# Nanobody mutations at a helical surface of a HEPN domain protein

The target is a HEPN domain-containing protein from the archaeal family Archaeoglobaceae. Its binding site is a helical surface where many glutamates surround a small nonpolar patch.

Target sequence: MEKAKIWLERAKADLKSAEVLIEVVPADSVYHSQQAVEKAIKAALSVKGIEVKEHRVSGLFYDEFVVLFPELEEIYGIAVELEKHWLKSRYPIDYSRGVWDPLRAYSPKDAESFFEMAKTFVLTLEEFLVREFGLKVNMKGEF

Starting nanobody sequence: DVQLQASGGGSVQAGGSLRLSCVASQNLDSIRAIGWYRQVPGSQRERVALIVKDYGIYAGSVEGRFTISRDNAKNSIYLQMNNLKPEDSAVYYCRALLSLVYWGQGTQVTVSS

Here is the predicted structure of the unmutated complex.
């Protein structure tokens, strides 16, 4: 339970970073949005005593939570979508017609879209963990 | 509780278009996400499209052909389905994400070859 709270606090910190970066550095906003979702999933896994260090955790989230709690299906869709951007938001990537450049590839509108998805994910999963697992959360750090 | 009413299904030939509607009993601003799902008898439901605020997410099989949208004034979510294929034949459902899972009644879509 203590680790799950810390993971969620870190996820909310990523949401704050993502929000302020939307217009300034959209790629970094997308990075923080993806990180927020990843950390929220790690919070849920830690409630079950599962510790992982990898970045692609949506499959494990599905197996451990979504299968048992179909109400999570929509936020699973968000996790899958944002997980595509783990590498793309951070690194140049070669392809047949050139190089993917994260700093020029994401618009502020893209960043806002991913931020709203990440915010929905984190808030929904937090409420679920409070309701289903009795997680205690710090209301002073509201988002 | 949220009540959802889905409509707009029907029969079309392959390559045709249909527009599905889902009308919510509550203001859409209170709903975090709304999705369209489809089910063929004997199969599990699959997520076709999801809208978060004004941003859509699509299954790979329908990307580029289907568009999800919302009209808050009418409390409505739409699924515009273009270039329909026989494999799109299914019962289509809408579902709202809140603390309660609520399925609308399904609407049949049939695509003839």
């Amino acid at each position: 339970m203590e680790k799950a709270k810390i993971w969620l606090e870190r996820a909310k910190a990523d949401l704050k970073s993502a929000e302020v970066l939307i217009e300034v550095v959209p790629a970094d906003s997308v990075y923080h949005s993806q990180q927020a979702v990843e950390k929220a999933i790690k919070a849920a896994l830690s409630v079950k005593g599962i510790e992982v260090k990898e970045h692609r955790v949506s499959g494990l989230f599905y197996d451990e939570f979504v299968v048992l709690f179909p109400e999570l299906e929509e936020i699973y869709g968000i996790a899958v979508e944002l997980e595509k951007h783990w590498l793309k938001s951070r690194y140049p990537i070669d392809y047949s017609r050139g190089v993917w450049d994260p700093l020029r590839a994401y618009s502020p509108k893209d960043a806002e879209s991913f931020f709203e998805m990440a915010k929905t994910f984190v808030l929904t999963l937090e409420e679920f963990l409070v309701r289903e697992f009795g997680l205690k959360v710090n209301m002073k750090g509201e988002f | 509780d949220v009540q959802l009413q889905a409509s707009g299904g029907g029969s079309v030939q392959a390559g045709g278009s249909l527009r599905l509607s889902c009308v919510a009993s509550q203001n859409l601003d209170s709903i975090r996400a709304i999705g369209w799902y489809r089910q063929v008898p004997g199969s599990q439901r699959e997520r076709v499209a999801l809208i978060v605020k004004d941003y859509g997410i699509y299954a790979g099989s329908v990307e580029g052909r289907f568009t999800i949208s919302r009209d808050n004034a009418k409390n409505s979510i739409y699924l515009q389905m273009n270039n329909l294929k026989p494999e799109d034949s299914a019962v289509y459902y809408c579902r709202a994400l809140l603390s309660l899972v609520y399925w609308g009644q399904g609407t049949q879509v049939t695509v003839s070859s």

All structures and effects on binding described here are computed rather than measured, and each outcome reflects how favorable a modelled interface appears. Numbering is sequential along each chain and follows no antibody scheme.

In the starting complex, binder V52 and I57 in CDR2 cover target I78 and M117, while binder K53 and Y55 meet target E116. Binder Y37, L50, R95 and L97 gather around target E74, and binder R32 and R47 form salt bridges with target E127 and E73, respectively. Each design is made from, and compared with, the best sequence so far, called the template.

## 1. V to F at position 52

Introduced into the starting binder, V to F at position 52 is a predicted setback for binding. This CDR2 valine rests against target I78 and M117, whereas the mutant cannot be placed reliably on the target. Both side chains are hydrophobic, so the ring's size is the likelier problem. Valine stays.

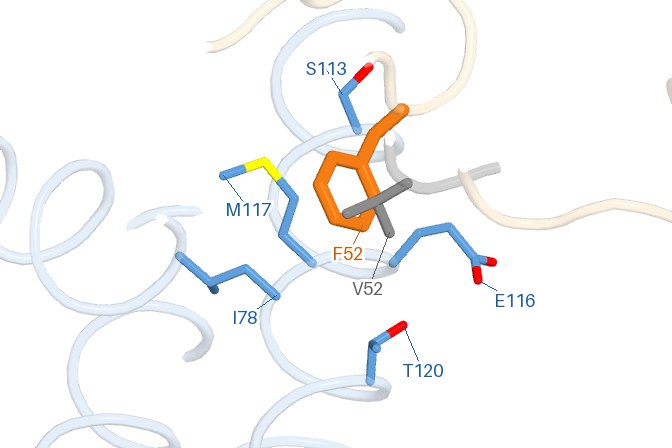
V to F at position 52, with the old side chain in gray, the new one in orange, and target residues including I78, M117 and T120 in blue. Here and below, any dashes link polar atoms that lie close in one sampled model; only those that persist from model to model count as bonds in the text.

## 2. L to F at position 97

The variant with L to F at position 97 loses predicted affinity. L97, in CDR3, lies against target E74 and T124. With phenylalanine, no dependable complex emerges, perhaps because a rigid ring fits poorly between these polar neighbors. The template is unchanged.

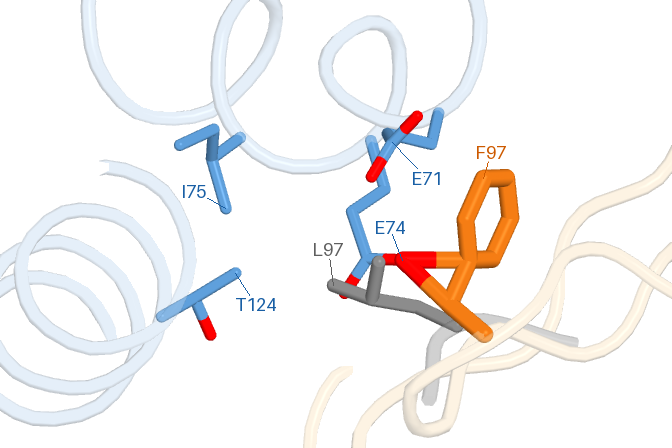
L to F at position 97, near target E71, E74, I75 and T124.

## 3. L to N at position 97 and L to R at position 98

With L to N at position 97 and L to R at position 98, the binder is predicted to engage the target more strongly than the template does. In CDR3, N97 stays against target E74 and adds a backbone hydrogen bond to it, giving up the contact with target T124. R98 grazes target E71, where leucine had no stable partner, and binder L50 gains contact with target G77.

Polar and positive side chains plausibly suit this acidic surface better than leucines, although neither mutation can be credited separately. Both enter the template.

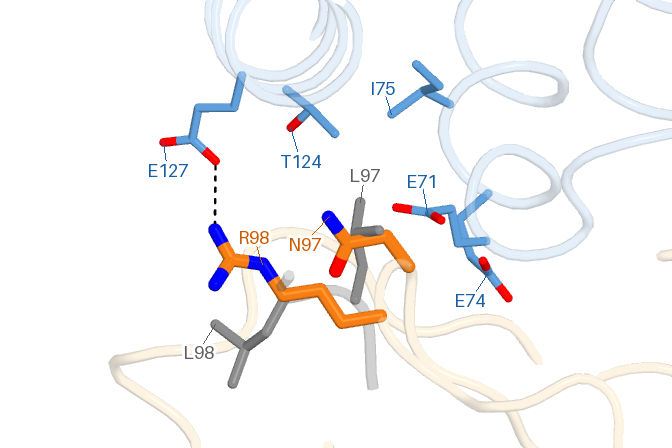
L to N at position 97 and L to R at position 98, near target E71, E74, T124 and E127.

## 4. A to Q at position 33

Introduced into the new template, A to Q at position 33 is a large computed setback. The CDR1 alanine only brushes target E74, and the glutamine variant has no well-defined bound position. There may be too little room for a longer side chain, and alanine is retained.

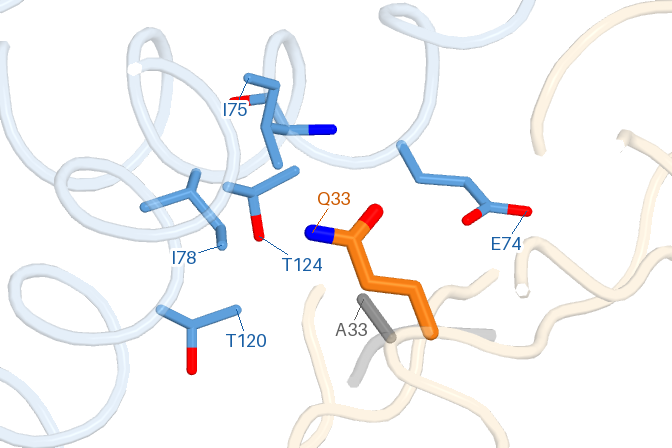
A to Q at position 33, near target E74, I75, I78 and T120.

## 5. Y to P at position 55

The variant with Y to P at position 55 is expected to lose affinity. The CDR2 tyrosine lies across target S113 and E116, whereas proline only skims target S113 and M117. Binder N97 gains a hydrogen bond to the backbone of target E71 but loses its packing against E74, and binder R32 leaves target L123. Proline probably cannot replace the broad aromatic surface, and the mutation is dropped.

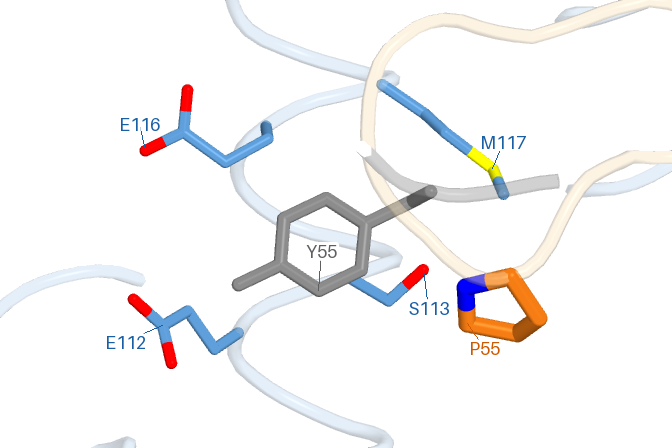
Y to P at position 55, near target S113, E116 and M117.

## 6. Y to N at position 55

With Y to N at position 55, the binder is predicted to engage the target far less strongly than the template does. No reliable arrangement replaces the one that holds tyrosine against target S113 and E116. Asparagine can form hydrogen bonds, but presumably covers too little of the helix. Tyrosine stays.

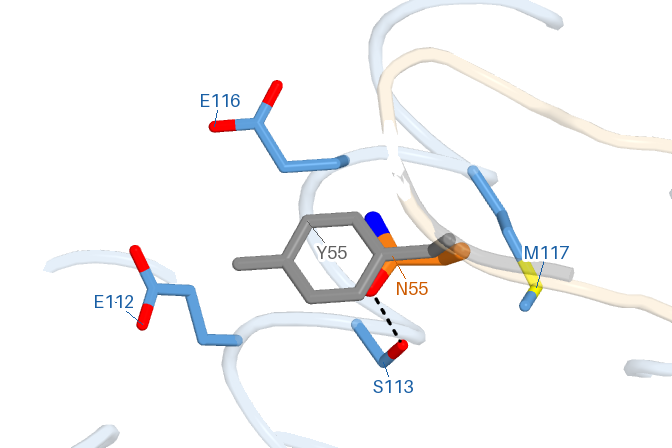
Y to N at position 55, near target E112, S113 and E116.

## 7. Y to H at position 55

Introduced into the template, Y to H at position 55 is a large predicted setback. The modelled complex becomes uncertain, so it is unclear whether histidine reaches target S113 and E116. A smaller, more polar aromatic ring appears insufficient, and the mutation is not kept.

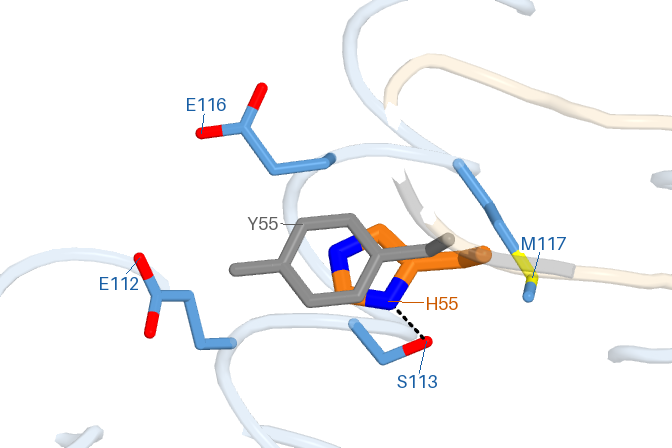
Y to H at position 55, near target E112, S113 and E116.

## 8. Y to T at position 55

The variant with Y to T at position 55 loses computed affinity. It too lacks a trustworthy placement, and the short, branched threonine probably cannot span target S113 and E116 as tyrosine does. The contacts do not explain why the loss is milder than with asparagine or histidine. The template stands.

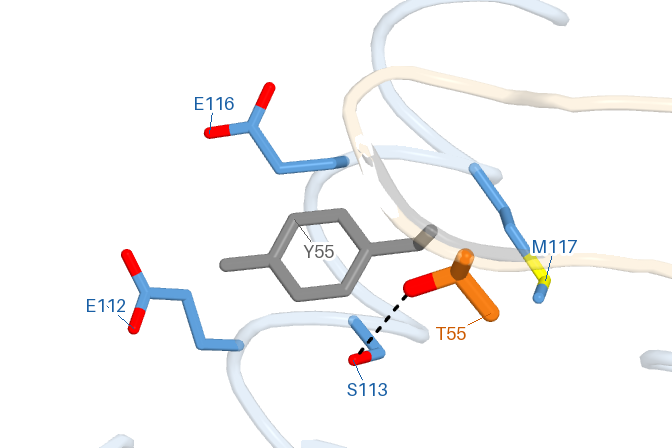
Y to T at position 55, near target S113, E116 and M117.

## 9. I to F at position 34 and Y to N at position 55

With I to F at position 34 and Y to N at position 55, the binder is expected to engage the target far less strongly than the template does. In the template, I34 of CDR1 lightly contacts target E74 and Y55 covers target S113 and E116. The double mutant has no clear binding mode. Asparagine at position 55 causes a large loss by itself, so this design says little about F34. Neither mutation is kept.

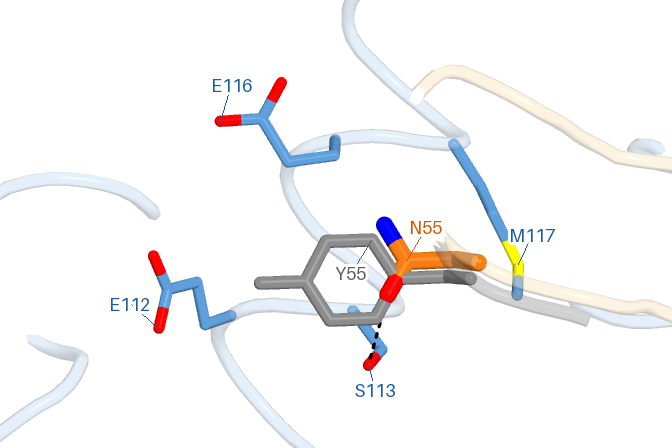
Y to N at position 55, near target E112, S113, E116 and M117.

## 10. R to M at position 32

Introduced into the template, R to M at position 32 is a modelled setback for binding. This CDR1 arginine lies along target T120 and L123, hydrogen bonds to T124 and forms a salt bridge with E127. The mutant's position on the target is uncertain. Methionine is long and flexible but uncharged, which suggests that arginine's polar tip matters. R32 remains.

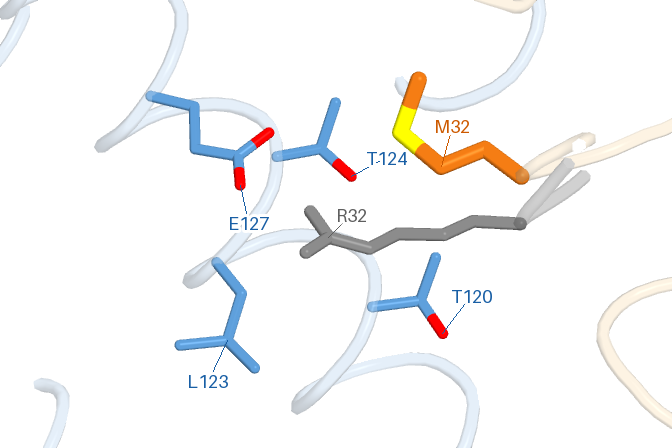
R to M at position 32, near target T120, L123, T124 and E127.

## 11. N to E at position 97

The variant with N to E at position 97 loses a great deal of predicted affinity. N97 sits against target E74 with a backbone hydrogen bond, while glutamate yields no convincing complex. Repulsion from target E71 and E74 is a reasonable explanation, and the extra length may contribute. Asparagine is retained.

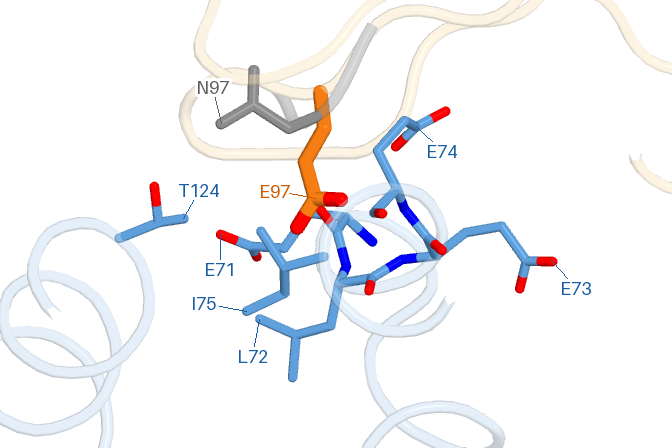
N to E at position 97, laid onto the earlier design's pose, near target E71, E73, E74 and T124.

## 12. Y to F at position 55 and N to Q at position 97

With Y to F at position 55 and N to Q at position 97, the binder is predicted to engage the target far less strongly than the template does. The complex is too uncertain for contacts to be assigned. One mutation removes a hydroxyl from the ring beside target S113 and E116, and the other lengthens the amide beside target E74. Either or both could be responsible, and both are discarded.

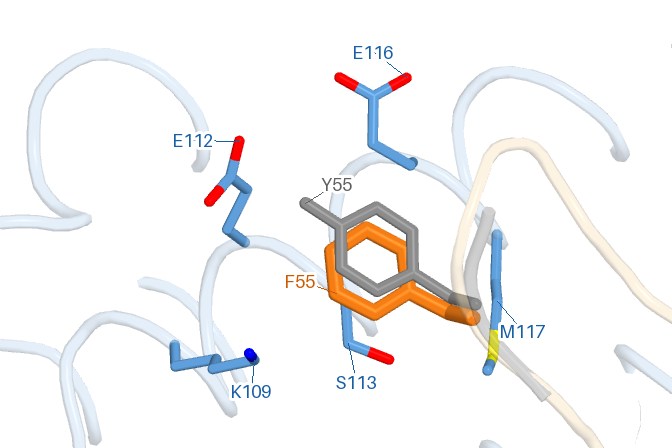
Y to F at position 55, near target K109, E112, S113 and E116.

## 13. L to G at position 50 and A to P at position 96

Introduced together, L to G at position 50 and A to P at position 96 are a large computed setback. In the template, L50 of CDR2 covers target E74 and G77, and A96 of CDR3 just reaches E74. The variant finds no settled placement. Glycine removes packing surface and proline may distort the loop, but their effects cannot be separated. Neither is carried forward.

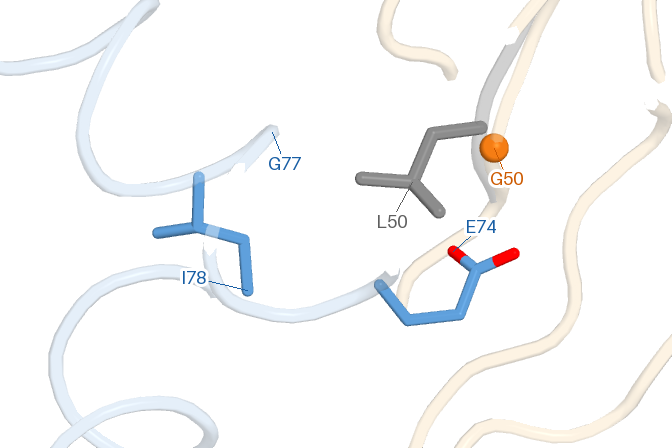
L to G at position 50, near target E74, G77 and I78.

## 14. Y to K at position 102

The variant with Y to K at position 102 gains predicted affinity. The CDR3 tyrosine has no consistent target contact, whereas lysine leans against target P70. Elsewhere, binder R32 and I57 lose their packing against target L123 and I78, respectively, and binder R47 loses its salt bridge with target E73.

The contacts alone do not clearly explain the gain, though added positive charge near an acidic surface may help. K102 enters the template.

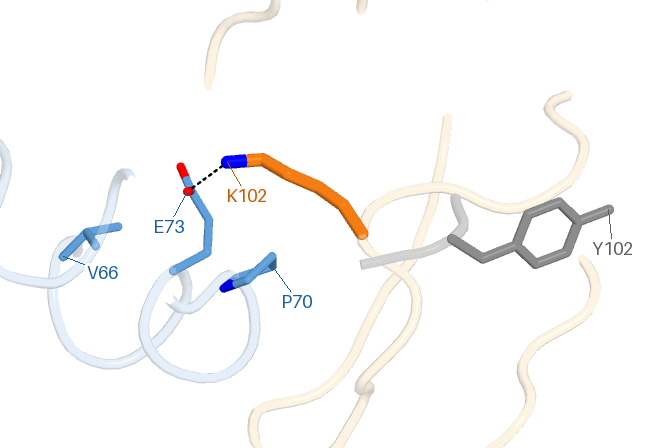
Y to K at position 102, with the old binder laid onto the new pose, near target V66, P70 and E73.

## 15. I to F at position 34

With I to F at position 34, the binder is predicted to engage the target far more strongly than the template does. Like isoleucine, phenylalanine makes only marginal contact with target E74, and the differences lie elsewhere. Binder R32 exchanges its bonds to target T124 and E127 for a hydrogen bond to T120 and a salt bridge with E116, despite approaching the like charge of target K119. Binder N97 loses its backbone hydrogen bond to target E74.

The ring may act indirectly, by changing how CDR1 sits. The result also suggests that N55 drives the loss in design 9, although that design lacks K102. F34 is carried forward.

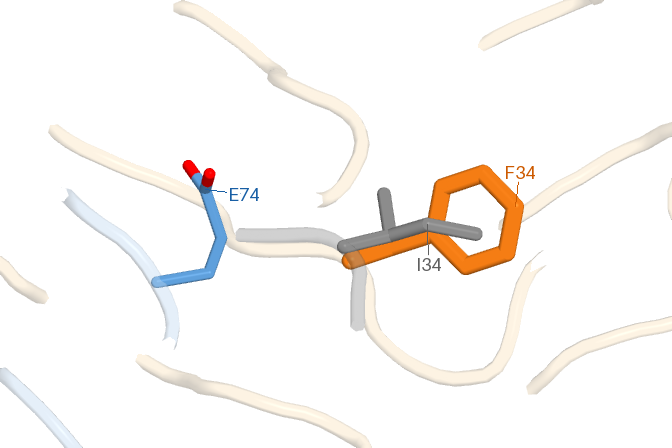
I to F at position 34, near target E74.

## 16. R to V at position 95

Introduced into this template, R to V at position 95 is a large predicted setback. The CDR3 arginine lies against target E74, forms a salt bridge with it and hydrogen bonds to the backbone of target P70. Valine has neither the charge nor the side-chain donors for these bonds, which probably explains why no reliable complex is obtained. Arginine stays.

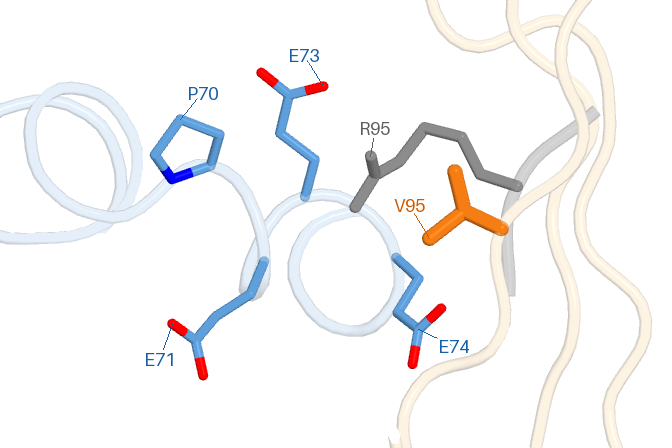
R to V at position 95, near target P70, E71, E73 and E74.

## The resulting binder and the target's preferences

Design 15 is the best overall, with a confidently modelled interface and far better predicted binding than the starting nanobody. It carries I to F at position 34, L to N at position 97, L to R at position 98 and Y to K at position 102.

Final sequence: DVQLQASGGGSVQAGGSLRLSCVASQNLDSIRAFGWYRQVPGSQRERVALIVKDYGIYAGSVEGRFTISRDNAKNSIYLQMNNLKPEDSAVYYCRANRSLVKWGQGTQVTVSS

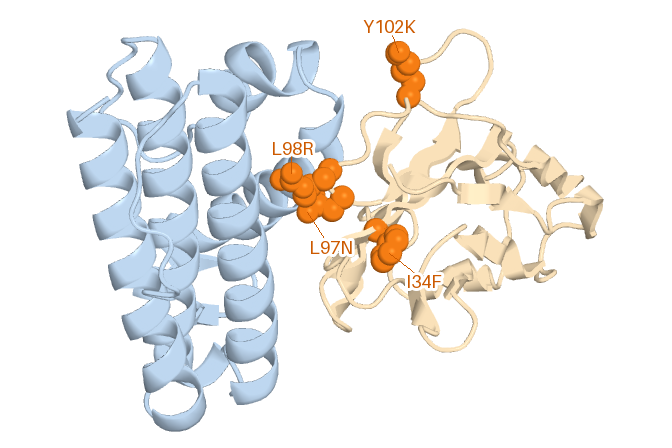
The whole final complex, with the target in pale blue, the binder in pale orange and the side chains that differ from the start as orange spheres.

The predictions favor positive and polar side chains facing the target's glutamates. In the final complex, binder R95 pairs with target E74, which binder Y37, L50 and N97 also contact. Binder R32 and K53 pair with target E116, and binder R98 pairs with target E127 while its backbone bonds to that of E71. At binder position 97, the preferred residue among those tried is the compact, neutral asparagine, which here hydrogen bonds to target T124. Lysine is favored over tyrosine at position 102.

Over target I78 and M117, the predictions favor aliphatic packing from binder V52, supported by I57. Position 55 prefers tyrosine to every replacement tried, and in the final complex it covers target E112, S113 and E116 and hydrogen bonds to E112. Phenylalanine is favored at position 34 despite making little direct contact.

The predictions argue against removing binder R32, R95 or Y55, enlarging positions 33 or 52, and placing an acidic or bulky side chain at position 97. They also disfavor combining glycine at position 50 with proline at position 96.